# Reworking a nanobody against a Helicobacter CDI immunity protein

The target was a CDI immunity protein domain-containing protein from Helicobacter.

Target sequence: MWYDKEYNEDNKGNMRWEFEIWNFGYSDAFDYCKDIWLAFGYNIIVGEHIDYVETLVWFFSIDDLPCMWCFNDYPPYQYVTLCTRETEENLKRLEEYVKVIVDELNKCVKNNEIEPLM

Starting nanobody, numbered sequentially along the chain: EVQLVESGGGVVQPGGSLRLSCAASGFRFRRYLLYWYRQAAGIERELIASIFNDDIINYVKSVKGRFTISRDNSENTMYLQMNSLRAEDTGLYYCAKLRDAGDGVVNRNDPDSYYWGQGTLVTVSS

A model of the two together, with the target as the first chain:
Amino acid sequence: MWYDKEYNEDNKGNMRWEFEIWNFGYSDAFDYCKDIWLAFGYNIIVGEHIDYVETLVWFFSIDDLPCMWCFNDYPPYQYVTLCTRETEENLKRLEEYVKVIVDELNKCVKNNEIEPLM
Amino acid sequence: EVQLVESGGGVVQPGGSLRLSCAASGFRFRRYLLYWYRQAAGIERELIASIFNDDIINYVKSVKGRFTISRDNSENTMYLQMNSLRAEDTGLYYCAKLRDAGDGVVNRNDPDSYYWGQGTLVTVSS
């Protein structure tokens, strides 16, 4: 697994930074990563979710940082983004949280606990 | 339906040992972070240990070095080995699992965000 930091347009035409997580998981990926963050001692609060036909969205906070996790079904990939101001500090915090789960996901693959997408 | 059933509680002298079990069903056991909590009379439940896998295990300071959490994914069972028991370890011991993200609001500090077992009583007395 790896992640890409991309500056993308949302569905309303606004630009935002997104952390795209590749080669991992389907609709259950967020729950798995949530448990990894909790296991490392991060404070996670999961709020509302939105279920579209081909897209799932969860609103959550990690150590009081408001975020959104999105699963896109076709092609299958995950991304996480801020739900608050894109300050340099907030983007750096979010990127560090993403590094933690990507690193652990790669360890889980090496230990045969999960399989990558390809 | 998620079910958690604790067993192995009992009466033991200080310095003694007990092994608790948590039998789980109704979810993909190996994929979830699992918790042990305890509750002494008149106070709120206290987190004591958690396990994600063999490499990510956490203990509170008061039990670290004395208690060992483990899981057997083939038997859908989590364990708590308790050694060097003290009087302050007396209480009702619960295993727990947080609700899934799709099942509503999840907050690890909110008891209503968990599935709980019925608990197993541990009494440490002279």

All structures and binding outcomes described here came from computation, and none was measured.

## CDR3 and the end of the target helix

The first design swapped N to D at position 107 and R to L at position 108, both in the binder's CDR3. With these swaps, the modelled complex seemed more loosely bound than that of the starting nanobody, which remained the template for further changes. Binder N107 had rested against target I45, whereas D107 only grazed I44 and I45 on that strand. Binder L108 met target L38, as the arginine had. The weakened strand contact may have been the cost, although neither swap was tested alone.

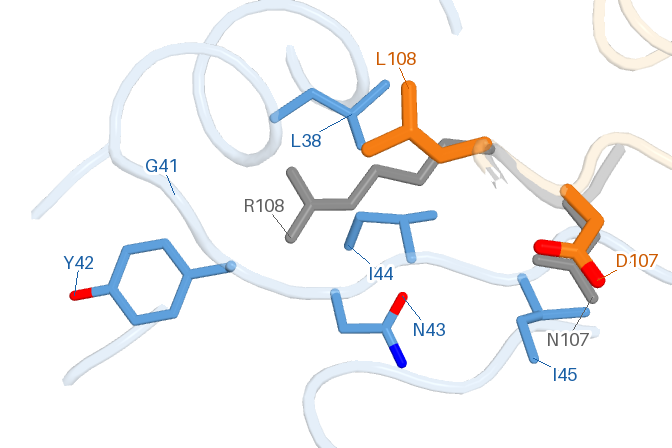
N to D at position 107 and R to L at position 108 near target L38, I44 and I45, with old side chains gray, new ones orange and target residues blue. Each close-up shows one of several predicted models, with close polar atoms joined by dashes; a bond that most other predictions lack is treated as absent in the text.

The next changes were N to H at position 58 in CDR2 and N to P at position 107. The binder's predicted hold on the target became far looser. Binder N58 had hydrogen-bonded to the backbone of target A39, near the end of a helix. The design could not be placed reliably, so losing that bond and stiffening CDR3 with proline were only possible explanations.

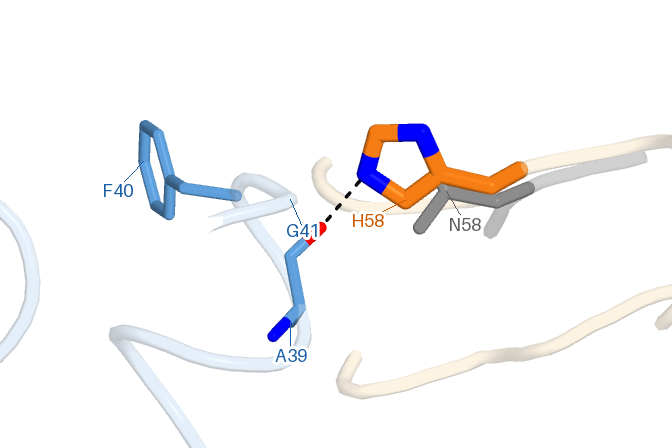
N to H at position 58, beside target A39, F40 and G41.

Another design combined L to I at position 33, I to T at position 56, N to D at position 58 and A to F at position 101. I read the prediction as a large loss for binding. In the template, all four residues touched the target helix spanning F30 to F40. No dependable binding arrangement emerged, perhaps because all three CDRs had been disturbed at once.

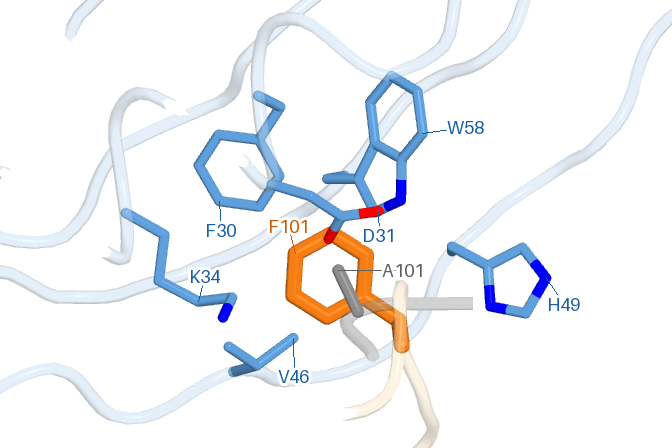
A to F at position 101, among target F30, D31, V46 and W58.

## CDR1 and the acidic patch

Against the template, Y to R at position 32 with R to E at position 108 was predicted to bind more strongly. Binder Y32, in CDR1, had only brushed target D35, while R32 formed a salt bridge with target D28. Binder E108 kept the contact with target L38. A long, positive side chain plausibly suited this acidic patch, though the credit could not be divided between the swaps. Both were carried forward into the new template.

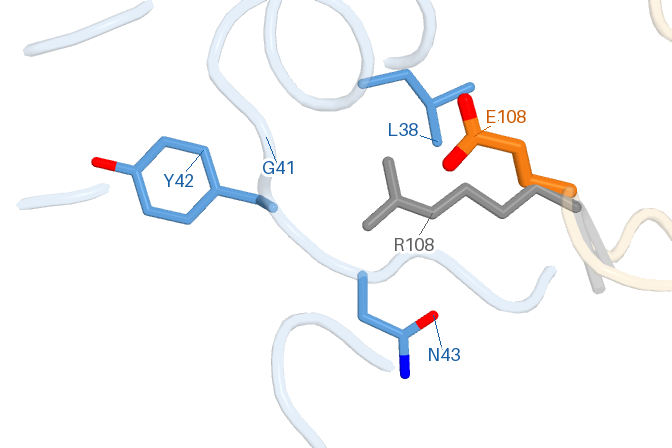
R to E at position 108, near target L38, G41, Y42 and N43.

The following design made four swaps: R to W at position 32, L to V at position 33, N to W at position 107 and E to V at position 108. With the new template as the baseline, they sharply lowered predicted affinity. No trustworthy pose was available to inspect. However, tryptophan could not reproduce the salt bridge to target D28, and valine may have been too short to match the reach of binder L33 across target D35, L38 and A39.

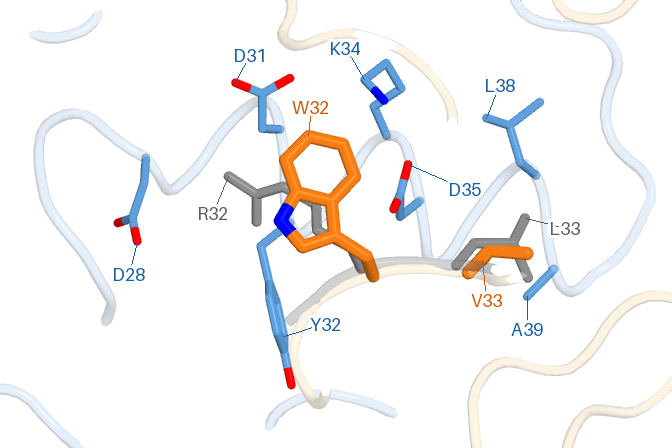
R to W at position 32 and L to V at position 33, facing target D28, D35, L38 and A39.

With R to I at position 28, V to E at position 105, E to L at position 108 and N to G at position 109, the modelled complex seemed more loosely bound. Binder I28 gave up a salt bridge to target D28, and L108 had no lasting contact with target L38. Binder E105 merely skimmed target V46, and G109 lost a faint contact with target N43. Shedding interactions without replacing them probably explained the decline.

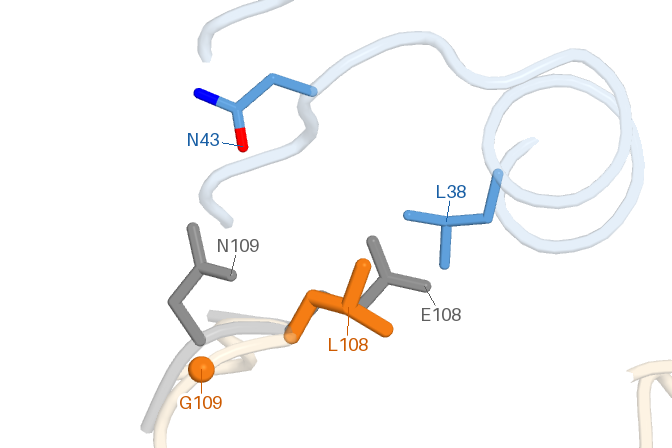
E to L at position 108 and N to G at position 109, near target L38 and N43.

## The strand edge and the helix face

The changes were G to V at position 104 and V to W at position 106, both in CDR3. Their computed effect was a far looser hold. Binder W106 preserved the backbone hydrogen bond with target V46 and also reached target K34, L38 and I44, while V104 lost glycine's light touch on the strand. Binder A101 traded target W58 for V46, and CDR2 gained contacts. This did not explain the loss well, though strain in the loop was a possibility.

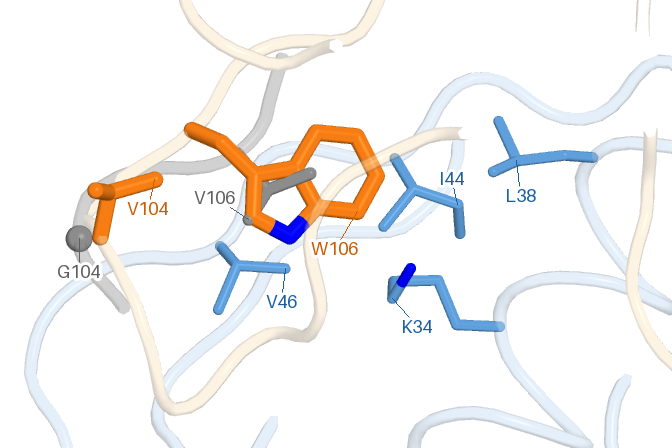
G to V at position 104 and V to W at position 106, beside target K34, L38, I44 and V46.

Next came F to Y at position 52, N to R at position 53, V to N at position 105 and E to R at position 108. As I saw it, this was a non-event for predicted binding, and the template stayed. Target E104 gained a hydrogen bond from binder Y52 and a salt bridge from R53, but R53 also sat near the positive target K107. Binder N105 met target G47, and R108 eased away from target L38. Binder R28 and R32 lost their bridges to target D28, with R32 turning to target D35. Gains and losses apparently cancelled.

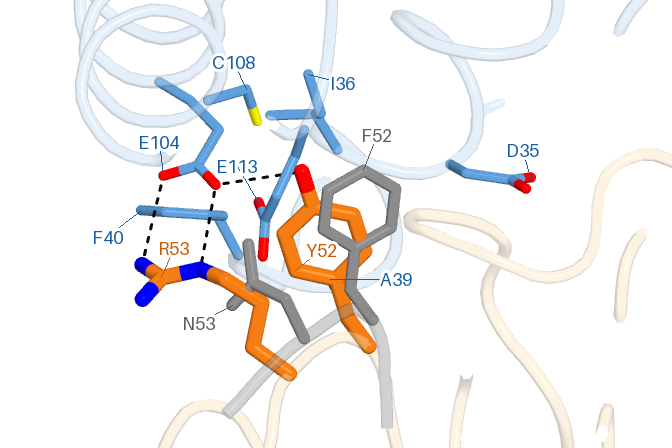
F to Y at position 52 and N to R at position 53, near target I36, A39, E104 and E113.

Compared with the template, I to R at position 56, A to G at position 101, V to Y at position 105 and V to M at position 106 gave much weaker predicted binding. Binder G101 kept its backbone hydrogen bond to target D31 but had no methyl group to set against target F30 and W58. Binder R56 lost contact with target E104 despite their opposite charges, and the bridge from binder R32 to target D28 disappeared. New strand contacts from binder Y105 and M106 seemingly could not compensate.

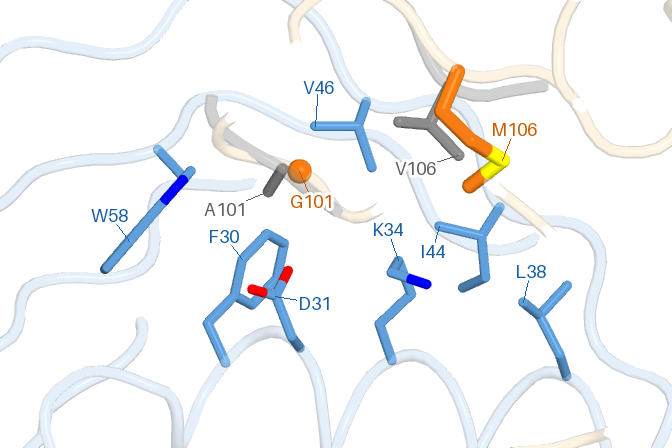
A to G at position 101 and V to M at position 106, among target F30, K34, V46 and W58.

Relative to the template, L to R at position 33 with V to W at position 106 greatly lowered computed affinity. The binder had no convincing placement. Its L33 had lain across target D35, L38 and A39, and a charged group may have fitted poorly on that partly hydrophobic surface. Binder W106 had also appeared in an earlier large loss, so the arginine could not be singled out.

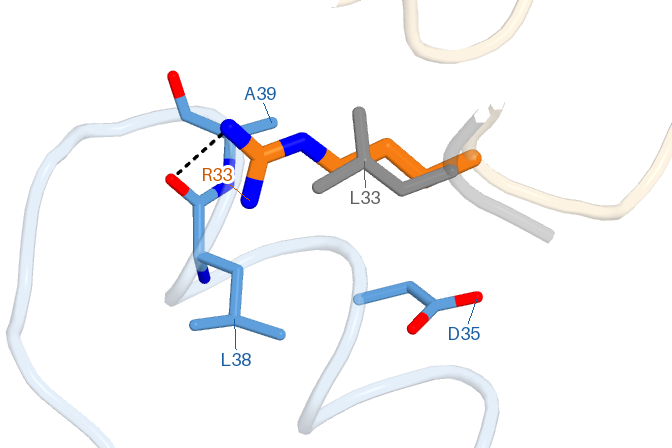
L to R at position 33, against target D35, L38 and A39.

With R to L at position 30 and F to I at position 52, the modelled complex seemed about as tightly bound, and the template was retained. Binder I52 still covered target D35, I36 and A39 but missed target Y32, while binder L30 leaned on target E113. Binder R31 gained a salt bridge to target E104 as R32 lost its own to target D28. An aromatic ring at position 52 thus appeared dispensable in this setting.

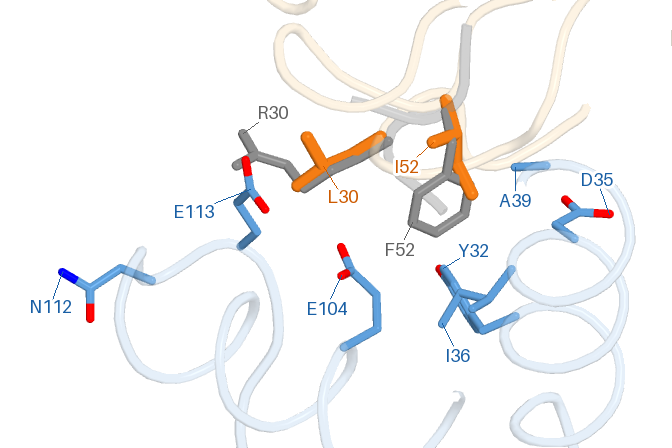
R to L at position 30 and F to I at position 52, near target Y32, I36, A39 and E113.

## Backbone contacts along the helix

The changes were I to D at position 56 and A to N at position 101. The predicted hold became far looser. The old side chains had touched nonpolar surfaces: target A39 and F40 for binder I56, and target F30 and W58 for binder A101. The new geometry was too uncertain to read, but polar groups probably suited those surfaces poorly, and target E104 may have repelled the aspartate.

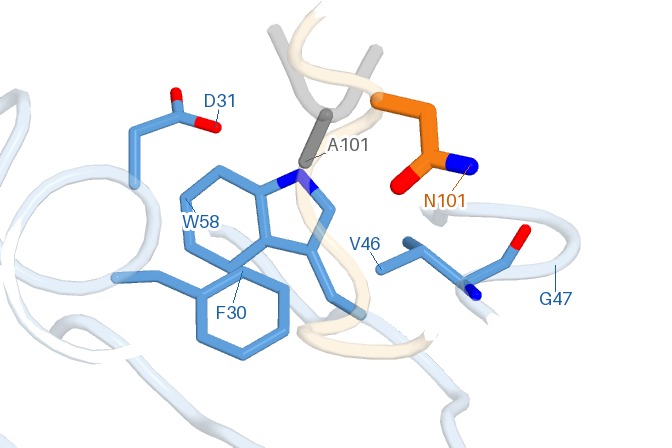
A to N at position 101, with the variant laid onto the template's pose beside target F30, D31, V46 and W58.

A further design swapped N to P at position 58 and G to A at position 104. I took this as a large loss for predicted binding. Proline, which has no hydrogen-bond donor, lost the bond to the backbone of target A39. Binder A104 lost glycine's fleeting contact with target V46 and G47. Either the missing bond or reduced backbone freedom could have outweighed a new hydrogen bond from binder N53 to target E113.

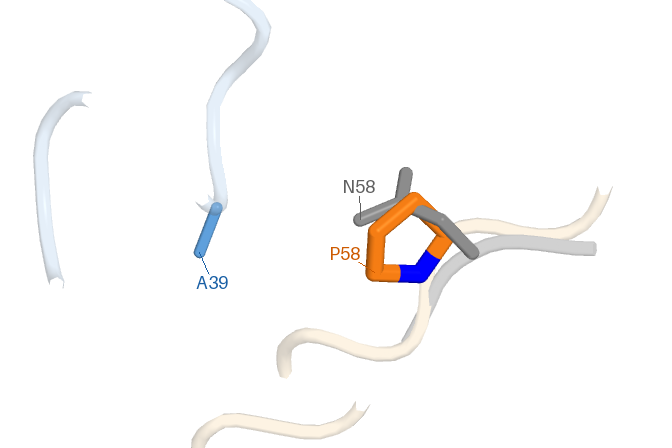
N to P at position 58, next to target A39.

Set against the template, R to S at position 32 with E to Y at position 108 was predicted to be weaker. Binder Y108 spread over target K34, L38, I44 and V46 and made a backbone hydrogen bond with I44. But binder S32 lost the salt bridge to target D28, and binder D100 and V106 no longer pressed against target D31 and V46, respectively. The tyrosine may have gained its contacts at its neighbours' expense.

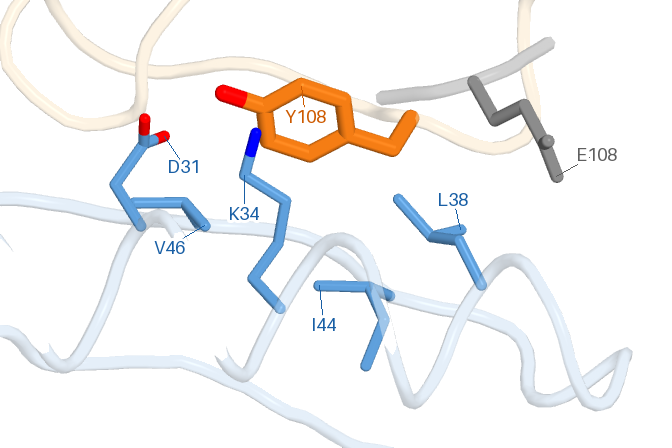
E to Y at position 108, among target K34, L38, I44 and V46.

## Around target W58 and F40

The next design carried R to Y at position 32, Y to H at position 35, R to K at position 99 and G to I at position 102. Predicted affinity fell far below the template's baseline. Binder I102 reached target H49, L56 and W58, whereas H35 made no stable contact and K99 stayed marginal. Restoring binder Y32 removed a salt bridge to target D28, which probably contributed, although the contacts did not clearly account for so large a drop.

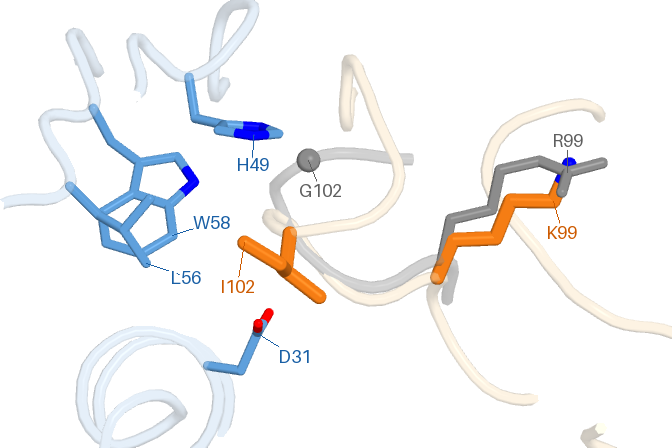
G to I at position 102 and R to K at position 99, near target D31, H49, L56 and W58.

With N to L at position 58 and A to K at position 101, the modelled complex seemed much more loosely bound. Binder K101 formed a salt bridge with target D31 but left target F30, and binder L58 could not supply the hydrogen bond to target A39. Binder R28 and R32 also let go of target D28, with R32 shifting toward target D35 and the like-charged K34. The new charge pairs apparently did not repay those losses.

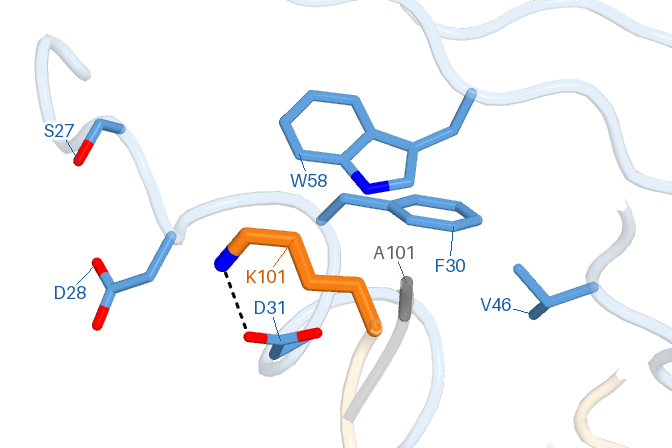
A to K at position 101, near target D28, F30, D31 and W58.

The changes were I to V at position 56, G to S at position 102, V to F at position 105 and N to G at position 109. The predicted hold became tighter. Binder F105 lay against target G47 and E48, where valine had hardly reached the strand. Binder V56 kept target A39 and F40 while releasing E104, and binder N53 gained a hydrogen bond to target E113. Binder S102 touched the target only lightly, and G109 made no persistent contact. The broad phenyl ring was a plausible contributor but was never tested alone. All four swaps entered the template.

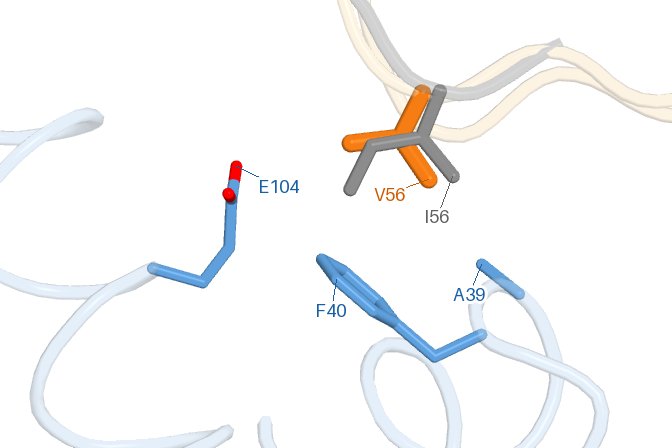
I to V at position 56, beside target A39, F40 and E104.

This template then received L to F at position 33, V to L at position 56, N to L at position 58 and A to S at position 101. To my eye, the prediction was a large loss for binding, and no reliable complex emerged. All four original residues had touched the target helix, so crowding, loss of the hydrogen bond to target A39, or a hydroxyl beside target F30 and W58 could each have contributed.

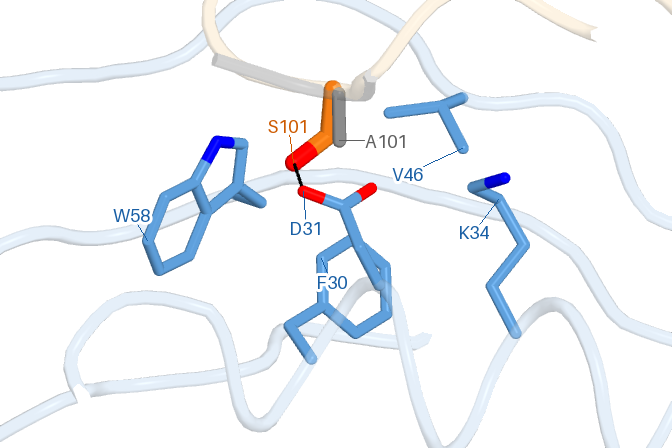
A to S at position 101, among target F30, D31, V46 and W58.

## The whole interface

The best design overall carried Y to R at position 32, I to V at position 56, G to S at position 102, V to F at position 105, R to E at position 108 and N to G at position 109. It was predicted to bind far better than the starting nanobody, and its interface was modelled with confidence.

Final sequence: EVQLVESGGGVVQPGGSLRLSCAASGFRFRRRLLYWYRQAAGIERELIASIFNDDVINYVKSVKGRFTISRDNSENTMYLQMNSLRAEDTGLYYCAKLRDASDGFVNEGDPDSYYWGQGTLVTVSS

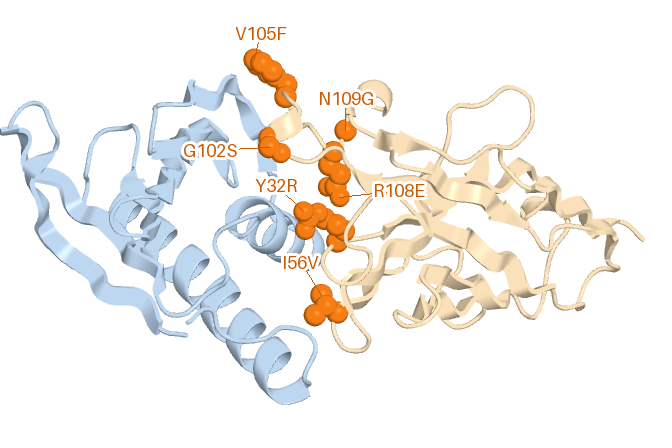
The final complex, with the target pale blue, the binder pale orange and side chains that differ from the start as orange spheres.

The predictions favored keeping a close fit along the target helix: leucine at binder position 33 over target L38 and A39, asparagine at 58 to bond with the backbone of A39, and a small alanine at 101 against target F30 and W58. Every design that altered one of these fared far worse, though always with other swaps present. Hydrophobic side chains suited binder positions 52 and 56, with some latitude in shape.

Around that core, the predictions favored arginines at binder positions 31 and 32 facing target D28, and a hydrogen-bonding N53 near target E104 and E113. Along the strand, they favored binder V106 paired backbone to backbone with target V46, and F105 over target G47 and E48.

They disfavored designs with charge at binder position 56, proline at 58 or 107, a replacement for G104, or extra bulk at 106, even when the larger side chain touched more of the target.